Scientist: The target is a PIN domain-containing protein from Imperialibacter, possibly just one domain of it, and the binder has two helices and 63 residues.

Target sequence: MKIIVDTNIVFIGILNSSGNIGRLLIHSKAILEFYSSEYLFVEIESHFPKLLTLTNLGSDELSELIATVTSDITFLSDSFLSNSSLKSAYDIVKDIDADDLLFVAMASNVPDAKLWTGDKKLYGGLLKKGVSNVITTADLLTYLNKRSAE

Starting binder: RRKRRRKKYWKRIDKGKKLFKRVLEEFKEYEEKGNEEDEDELFDILKKVLSLMIYFYYLMRRQ

A model of the two together, with the target as the first chain:
């Protein structure tokens, strides 16, 4: 299953790496294919001082944690996104949260991909607009539990 | 060493983030006009700004 990972999912994985999101990011590569934008690293870097404070780690320790959380993510170039994907995503997110433009566009541009979100406002807004390529942490855990029961 | 180069490229990344948000705000204004050619130019600008920020991020990390 192909999964688009946004900045919020990664931040939660960094802040609580032993939680469900952290374990999914680190230990699910046999079943889940993670994709994201290289812009994710720009966002992580822009929040690096805050992450140092919240994790209470040293700089090298935080850098290692970020590498661990993101190691199984395939990063796609922004040139991969078509203008039609960006326009479609903008029309969807402009009245929800325009800051999600990039990752919503990526989910529509990667075949059979689902956008992973923990944001109930974004998830609900996307579903109301008929966007079905979105998945929650709970749905991912259910999917993995079905695979292990076989 | 890395600290000084991070400061230099970080200022450029921050400018890119502000420009990205400004282009999105201008795009909201142009949406009312319904001009598809202007929309393509705005998306081309957004992609160029993203590419530039990622480029400076990699320059920062290479040192």
């Amino acid at each position: 299953m192909k999964i688009i990972v946004d900045t919020n999912i990664v931040f939660i994985g960094i802040l609580n790496s032993s939680g469900n999101i952290g374990r999914l990011l680190i230990h699910s590569k046999a079943i889940l294919e993670f994709y994201s934008s290289e812009y994710l690293f720009v966002e992580i870097e822009s929040h690096f001082p805050k992450l140092l404070t919240l994790t209470n780690l040293g700089s090298d320790e935080l850098s290692e944690l970020i590498a661990t959380v993101t190691s199984d993510i395939t990063f796609l170039s922004d040139s991969f996104l078509s203008n039609s994907s960006l326009k479609s995503a903008y029309d969807i997110v402009k009245d929800i949260d325009a800051d999600d433009l990039l990752f919503v566009a990526m989910a529509s541009n990667v075949p059979d991909a689902k956008l992973w979100t923990g944001d109930k406002k974004l998830y609900g807004g996307l579903l109301k607009k008929g966007v079905s390529n979105v998945i929650t942490t709970a749905d991912l855990l259910t999917y993995l539990n079905k695979r292990s029961a076989e | 060493r890395r600290k000084r180069r991070r400061k230099k490229y970080w200022k450029r990344i921050d400018k890119g983030k502000k420009l990205f948000k400004r282009v999105l705000e201008e795009f909201k204004e142009y949406e009312e006009k319904g001009n598809e050619e202007d929309e393509d130019e705005l998306f081309d600008i957004l992609k160029k700004v993203l590419s530039l920020m990622i480029y400076f991020y990699y320059l920062m990390r290479r040192q």

What is the site like?

Colleague: It is mostly helical. One side is an acidic stretch of the target from Glu38 to Ser46, including Tyr39 and Val42. The other runs from Asp78 past Asn83, Lys87 and Tyr90 to Leu102. All structures and binding effects here are computed, not measured.

Scientist: Binder Leu50 rests on target Tyr39 and Asp78, and binder Met53 on Tyr39. How do Leu50Phe and Met53Arg alter recognition?

Colleague: Predicted recognition worsens, so the starting design remains the current lead. No reliable pose emerges, but the larger side chains may crowd target Tyr39.

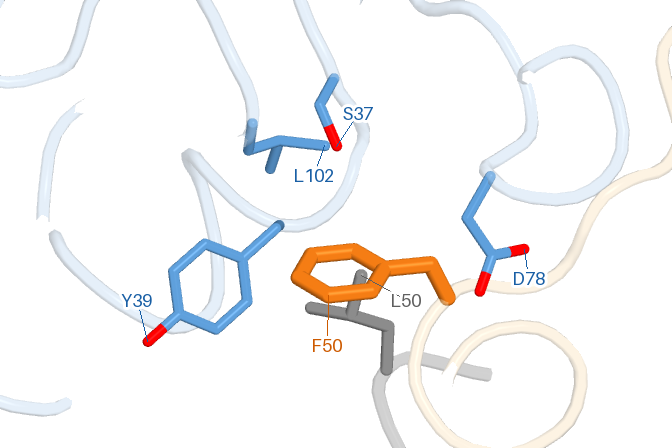
Leu50Phe overlaid on the earlier pose near target Tyr39 and Asp78, with the old side chain gray, the new one orange and target residues blue. The close-ups each come from a single predicted structure, whose polar contacts are dashed; the text goes by what most predictions agree on, which may be fewer bonds.

Scientist: Binder Glu31 pairs with target Lys94 but lies near Asp91, while binder Ile54 touches target Glu38 and Tyr39. Would Glu31Gln with Ile54Val strengthen the grip?

Colleague: Yes, predicted binding strengthens, and this becomes the current lead. Gln31 lies against target Tyr90 and hydrogen-bonds to Asp91 and Lys94, while Val54 keeps the Glu38 contact. A neutral amide plausibly removes repulsion while suiting both charges, though either mutation could contribute.

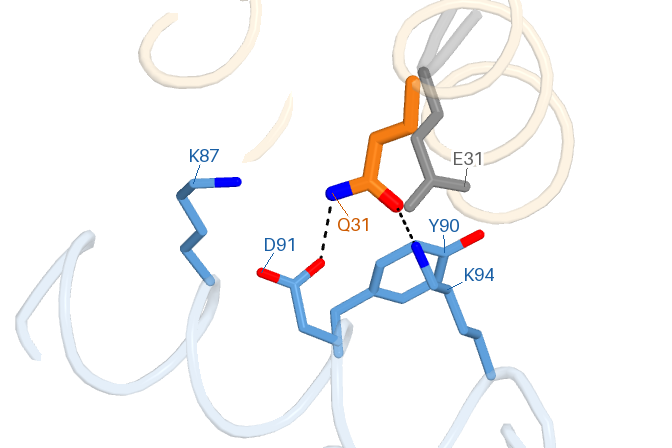
Glu31Gln with target Tyr90, Asp91 and Lys94.

Scientist: Binder Phe43 sits against target Asn83, Leu86 and Lys87, and binder Asp44 hydrogen-bonds to Asn83. Should we expect improvement from Phe43Tyr and Asp44His?

Colleague: No, expect a decline, so neither is kept. The placement becomes uncertain; perhaps the added hydroxyl fits poorly, or histidine cannot replace aspartate's bond.

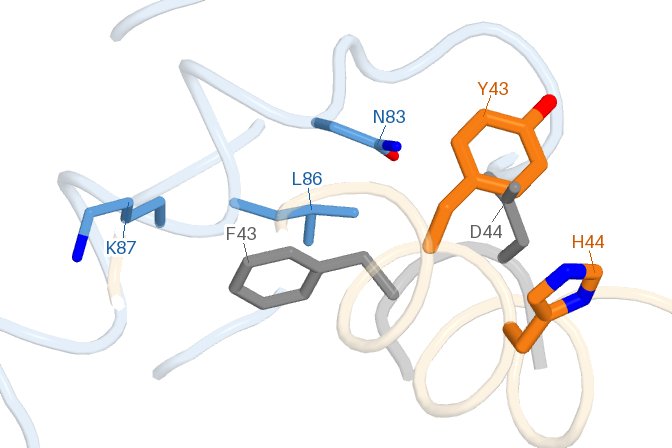
Phe43Tyr and Asp44His overlaid on the earlier pose by target Asn83, Leu86 and Lys87.

Scientist: Binder Phe27 and the Lys28 backbone contact target Tyr90, and binder Met60 touches target Glu45. With Phe27Tyr, Lys28Gly and Met60Leu, is binding stronger or weaker?

Colleague: Neither; it is predicted to be about equal, and the current lead stays. Tyr27 still meets target Tyr90, Gly28 only grazes it, and Leu60 loses steady contact. Binder Leu24 picks up target Leu101, which may compensate.

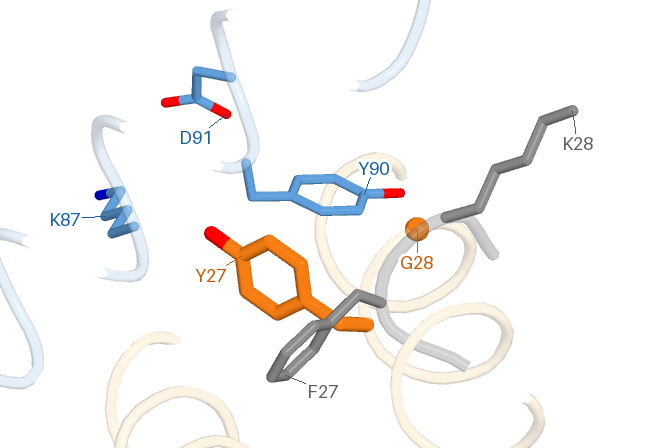
Phe27Tyr and Lys28Gly beside target Tyr90.

Scientist: Binder Met53 touches target Tyr39, and binder Tyr58 leans on and hydrogen-bonds to target Glu38. What do Met53Ala and Tyr58Lys do to recognition?

Colleague: Predicted recognition is essentially unchanged, so we keep the current lead. Ala53 meets target Val42, and Lys58 forms a salt bridge with Glu38, apparently a fair trade for the hydrogen bond.

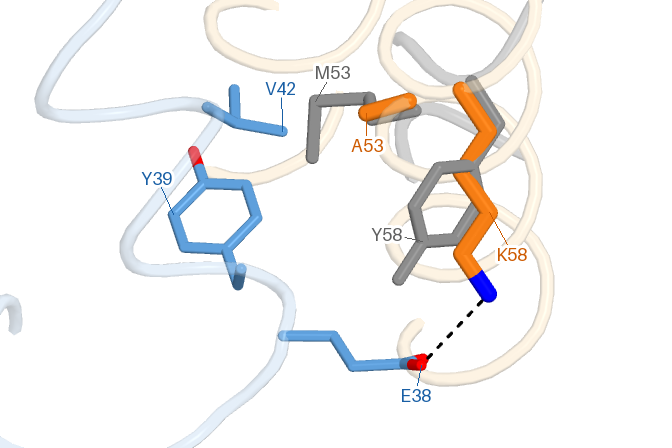
Met53Ala and Tyr58Lys with target Glu38, Tyr39 and Val42.

Scientist: Binder Leu24 contacts target Tyr90, Gln31 bonds to target Asp91 and Lys94, and Tyr58 to target Glu38. Would Leu24Met, Gln31Phe and Tyr58Glu tighten the grip?

Colleague: No, the predicted grip is far weaker, without a dependable pose, and the mutant is dropped. Phenylalanine cannot make glutamine's hydrogen bonds, and Glu58 would probably repel target Glu38.

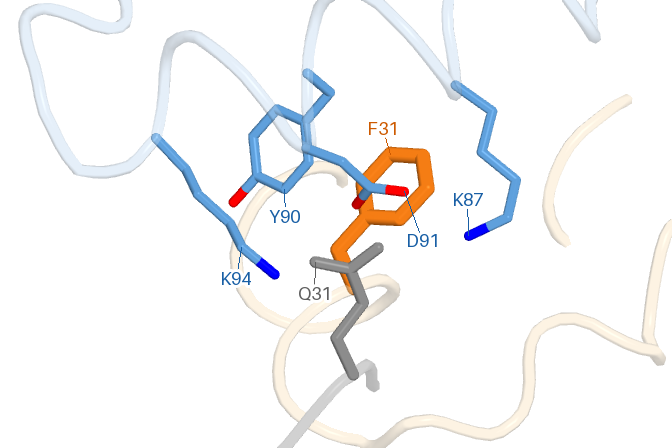
Gln31Phe overlaid on the earlier pose near target Tyr90, Asp91 and Lys94.

Scientist: Binder Phe27 touches target Tyr90, and binder Tyr57 covers target Phe41, Val42 and Glu45. Should Phe27Met and Tyr57His improve the binder?

Colleague: No, expect no meaningful change; the current lead stands. Both replacements keep the same partners, suggesting that methionine and a smaller ring cover these surfaces adequately.

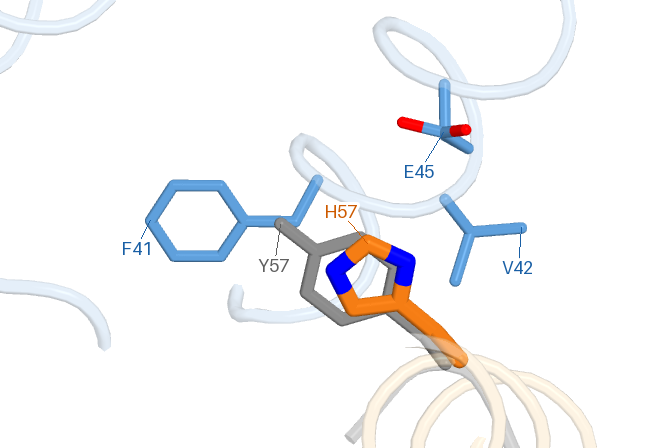
Tyr57His against target Phe41, Val42 and Glu45.

Scientist: Binder Phe27 rests on target Tyr90, and Phe43 on target Asn83, Leu86 and Lys87. Is binding stronger or weaker with Phe27Tyr and Phe43Leu?

Colleague: Stronger in the prediction, making this the current lead. Both keep their partners. Binder Asp40 gains a salt bridge to target Lys87 and binder Leu24 reaches target Leu101, although Gln31 loses its bond to target Lys94. The smaller leucine may let the helix settle better, but its effect isn't isolated.

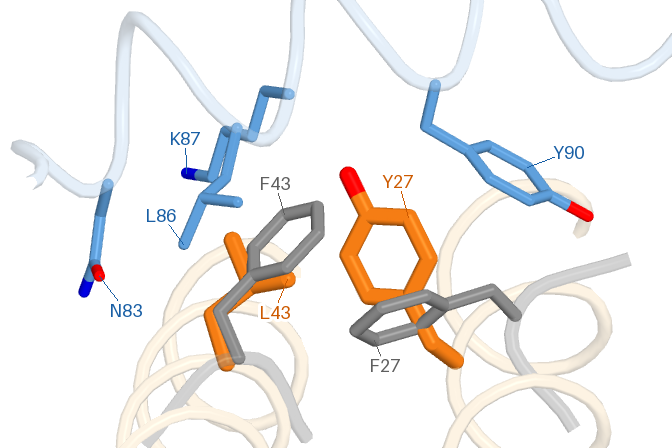
Phe43Leu and Phe27Tyr with target Asn83, Leu86, Lys87 and Tyr90.

Scientist: Binder Lys17 bonds to target Glu43 and Ser46, Tyr58 to target Glu38, and Met60 touches target Glu45. How do Lys17His, Tyr58Asn and Met60Lys affect recognition?

Colleague: Modelled recognition worsens sharply, with no trustworthy pose, so none is kept. Histidine and asparagine may be too short to reach the target's glutamates.

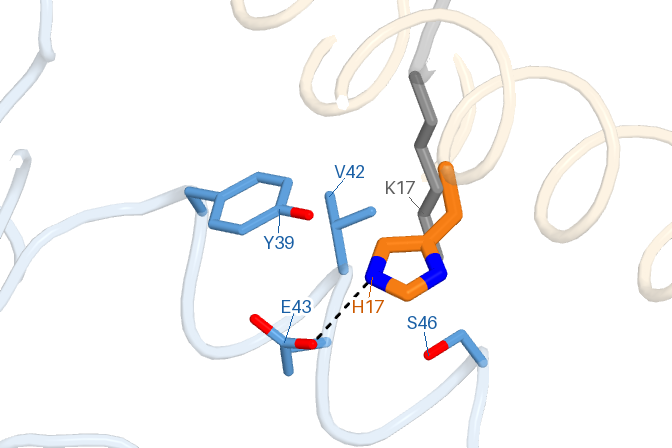
Lys17His near target Glu43 and Ser46.

Scientist: Binder Lys17 and Glu39 form salt bridges with target Glu43 and Lys87 respectively, and Met53 touches target Tyr39. Would Lys17Tyr, Glu39Met and Met53Ala strengthen the grip?

Colleague: Yes, computed binding strengthens, and all three enter the current lead. Tyr17 spreads over target Tyr39, Val42, Glu43, Ser46 and His47, hydrogen-bonding to Glu43. Ala53 meets target Val42, Met39 has no steady partner, and binder Trp10 adds contacts with target Pro49 and the Glu45 backbone. The broader coverage probably outweighs the lost salt bridges.

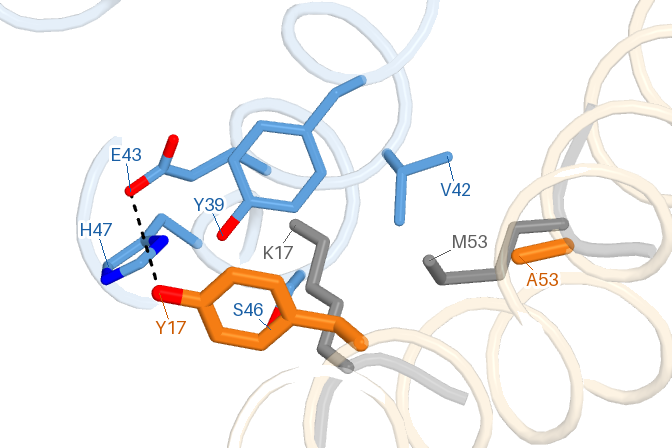
Lys17Tyr and Met53Ala near target Val42, Glu43 and Ser46, with the old binder overlaid on the new pose.

Scientist: Binder Tyr27 lies on target Tyr90, and Val54 on target Glu38. Should we expect a gain from Tyr27Arg and Val54Leu?

Colleague: No, expect a steep decline, so both are discarded. The pose is unreliable. Arginine may be repelled by the target's nearby lysines, or leucine may fit worse than a β-branched residue.

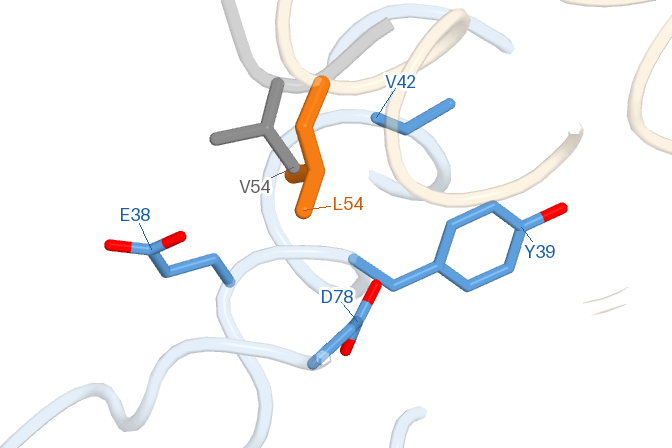
Val54Leu near target Glu38, Tyr39 and Val42.

Scientist: Binder Ile13 touches target Val42, Asp14 hydrogen-bonds to target Ser46, and Glu41 has no steady partner. Stronger or weaker with Ile13Val, Asp14Leu and Glu41Arg?

Colleague: Neither; predicted binding is about equal, leaving the current lead in place. Val13 keeps target Val42, Leu14 rests against Ser46, and Arg41 stays unengaged. Packing seems able to stand in for that hydrogen bond.

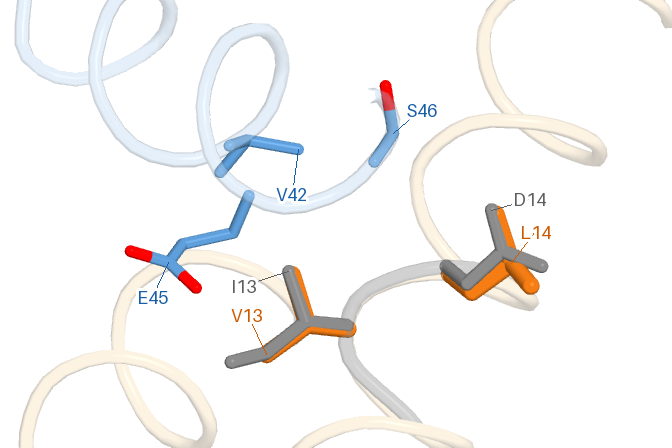
Ile13Val and Asp14Leu beside target Val42 and Ser46.

Scientist: Binder Lys28 grazes target Tyr90, Leu50 touches target Tyr39 and Asp78, and Ala53 meets target Val42. How do Lys28Arg, Leu50Thr and Ala53Asp change recognition?

Colleague: Predicted recognition is much worse, and the mutant is set aside. No convincing pose remains. Polar groups probably suit this hydrophobic patch poorly, especially an aspartate flanked by target acids.

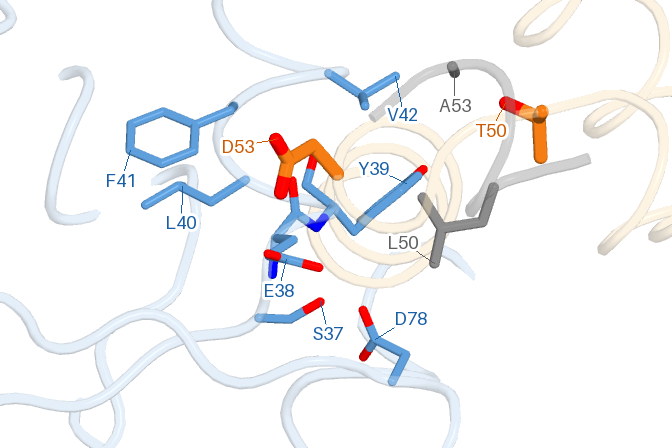
Leu50Thr and Ala53Asp overlaid on the earlier pose near target Tyr39, Val42 and Asp78.

Scientist: Binder Arg6 pairs with target Glu45, Phe20 touches target Tyr39 and Leu102, and Leu46 brushes target Leu101. Would Arg6Tyr, Phe20Trp and Leu46Ala firm up the grip?

Colleague: No, the modelled grip weakens, so the current lead holds. Tyr6 hydrogen-bonds to target Glu45, Trp20 adds Leu101, and Ala46 loses contact. Binder Leu24 comes off target Tyr90 and Ala98, perhaps displaced by the bulky tryptophan.

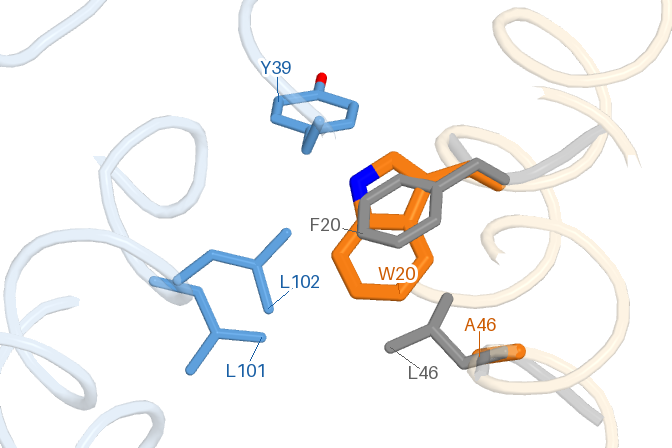
Phe20Trp and Leu46Ala near target Tyr39, Leu101 and Leu102.

Scientist: Binder Tyr17 covers the target around Glu43, Phe20 touches target Tyr39 and Leu102, and Gln31 bonds to target Asp91 and Lys94. Should Tyr17His, Phe20Ser and Gln31Ile help?

Colleague: No, expect a large decline; none carries forward. There is no credible pose, plausibly because aromatic coverage shrinks and glutamine's hydrogen bonds disappear together.

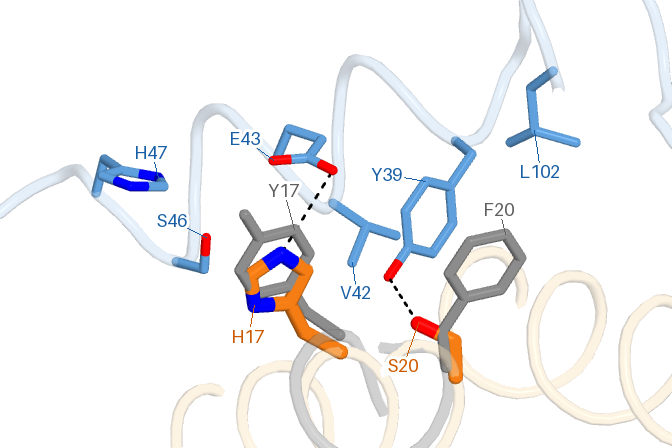
Tyr17His and Phe20Ser near target Tyr39, Glu43 and Leu102.

Scientist: Binder Gln31 bonds to target Asp91 and Lys94, while Val54 and Tyr58 contact target Glu38. Stronger or weaker with Gln31Met, Val54Thr and Tyr58His?

Colleague: Much weaker in the prediction, so we keep the current lead. Thr54 still touches target Glu38 and His58 hydrogen-bonds to it, but Met31 retains only Tyr90. Losing glutamine's bonds is a likely cost, consistent with the other nonpolar replacements there.

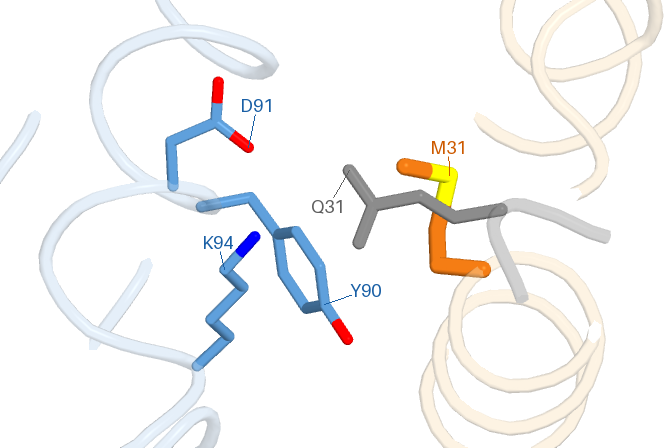
Gln31Met with target Tyr90, Asp91 and Lys94.

Scientist: Binder Phe20 touches target Tyr39 and Leu102, Leu50 touches target Tyr39 and Asp78, and Glu32 has no steady partner. How do Phe20Tyr, Glu32Asp and Leu50Val alter recognition?

Colleague: Predicted recognition improves, and this becomes the current lead. Tyr20 and Val50 keep the same partners, and Asp32 remains unengaged. Binder Asp40 gains a backbone hydrogen bond with target Asn83, but Tyr17 loses target Tyr39, Val42 and its bond to Glu43. The contacts don't clearly explain the gain.

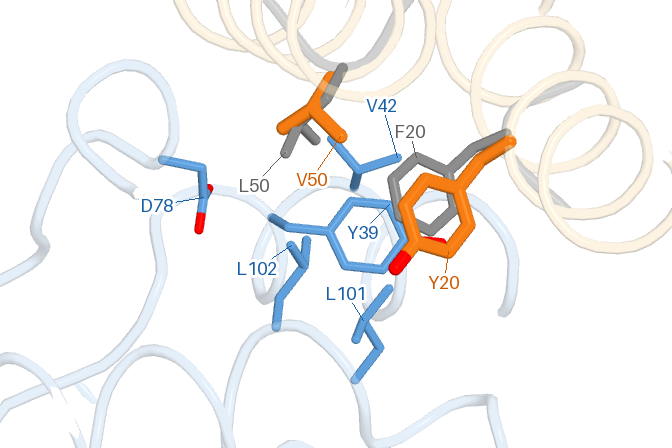
Leu50Val and Phe20Tyr with target Tyr39, Asp78 and Leu102.

Scientist: Binder Tyr55 has no steady partner, and Tyr57 lies on target Phe41 and Glu45. Would Tyr55Gln and Tyr57Val strengthen the grip?

Colleague: No, the computed grip weakens, and neither is kept. Gln55 stays unengaged, Val57 trades target Phe41 for Val42, and binder Trp10 loses its bond to the target's Glu45 backbone. Reaching Phe41 may take a ring, as histidine also managed it.

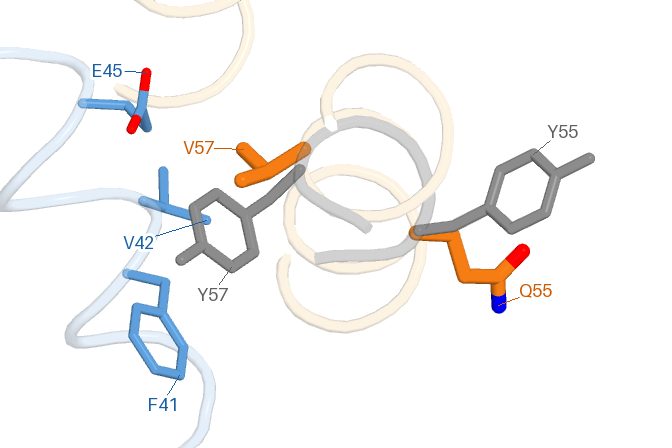
Tyr57Val and Tyr55Gln, shown with target Phe41, Val42 and Glu45.

Scientist: Binder Lys21 pairs with target Asp99, Tyr27 touches target Tyr90, and Asp44 hydrogen-bonds to target Asn83. Should we expect improvement from Lys21Arg, Tyr27Phe and Asp44Leu?

Colleague: No, expect a major decline, so the current lead stays. Arg21 and Phe27 keep their partners, but Leu44 loses contact, and binder Asp40's backbone bond with target Asn83 goes too. Weaker anchoring at Asn83 is a plausible cause.

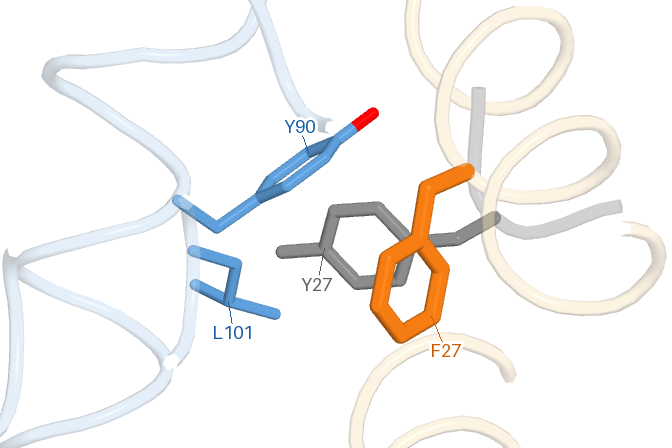
Tyr27Phe near target Tyr90 and Leu101, with the old binder overlaid on the new pose.

Scientist: Which design is best overall?

Colleague: The one carrying Lys17Tyr, Phe20Tyr, Phe27Tyr, Glu31Gln, Glu32Asp, Glu39Met, Phe43Leu, Leu50Val, Met53Ala and Ile54Val. It is predicted to bind far better than the start, with a confidently modelled interface.

Final binder: RRKRRRKKYWKRIDKGYKLYKRVLEEYKEYQDKGNEEDMDELLDILKKVVSLAVYFYYLMRRQ

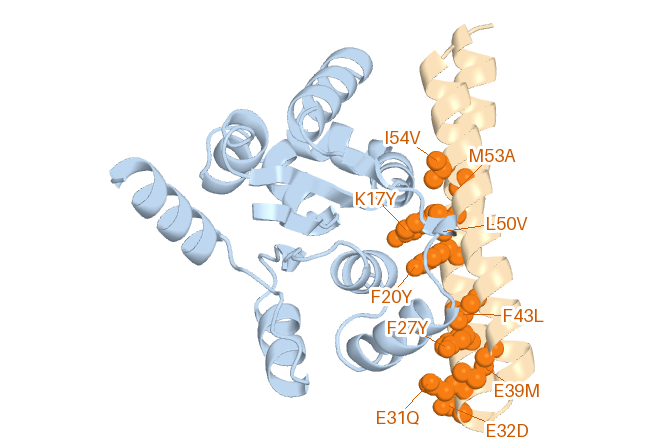
The final complex, with the target pale blue, the binder pale orange and side chains that differ from the start as orange spheres.

Scientist: So what does this target want from a binder?

Colleague: On the binder's first helix, the predictions favor aromatic coverage: Trp10 by target Glu45 and Pro49, Tyr17 over Glu43 and Ser46, Tyr20 on Tyr39 and Leu102, and Tyr27 on Tyr90. They also favor Lys21 opposite target Asp99, and a neutral amide at 31 between target Asp91 and Lys94.

On the second helix, they favor compact nonpolar residues: Leu43 against target Leu86, and Val50, Ala53 and Val54 along target Glu38, Tyr39 and Val42. Binder Asp40, Asp44 and Lys47 supply polar bonds around target Asn83 and Lys87. Position 57 suits a ring, and 58 a long hydrogen-bond donor reaching target Glu38.

Because mutations come in groups, individual blame is uncertain. Still, the predictions argue against histidine at binder position 17, nonpolar residues at 31, replacing Asp44, bulky or polar residues at 50, charge at 53, and an acid at 58.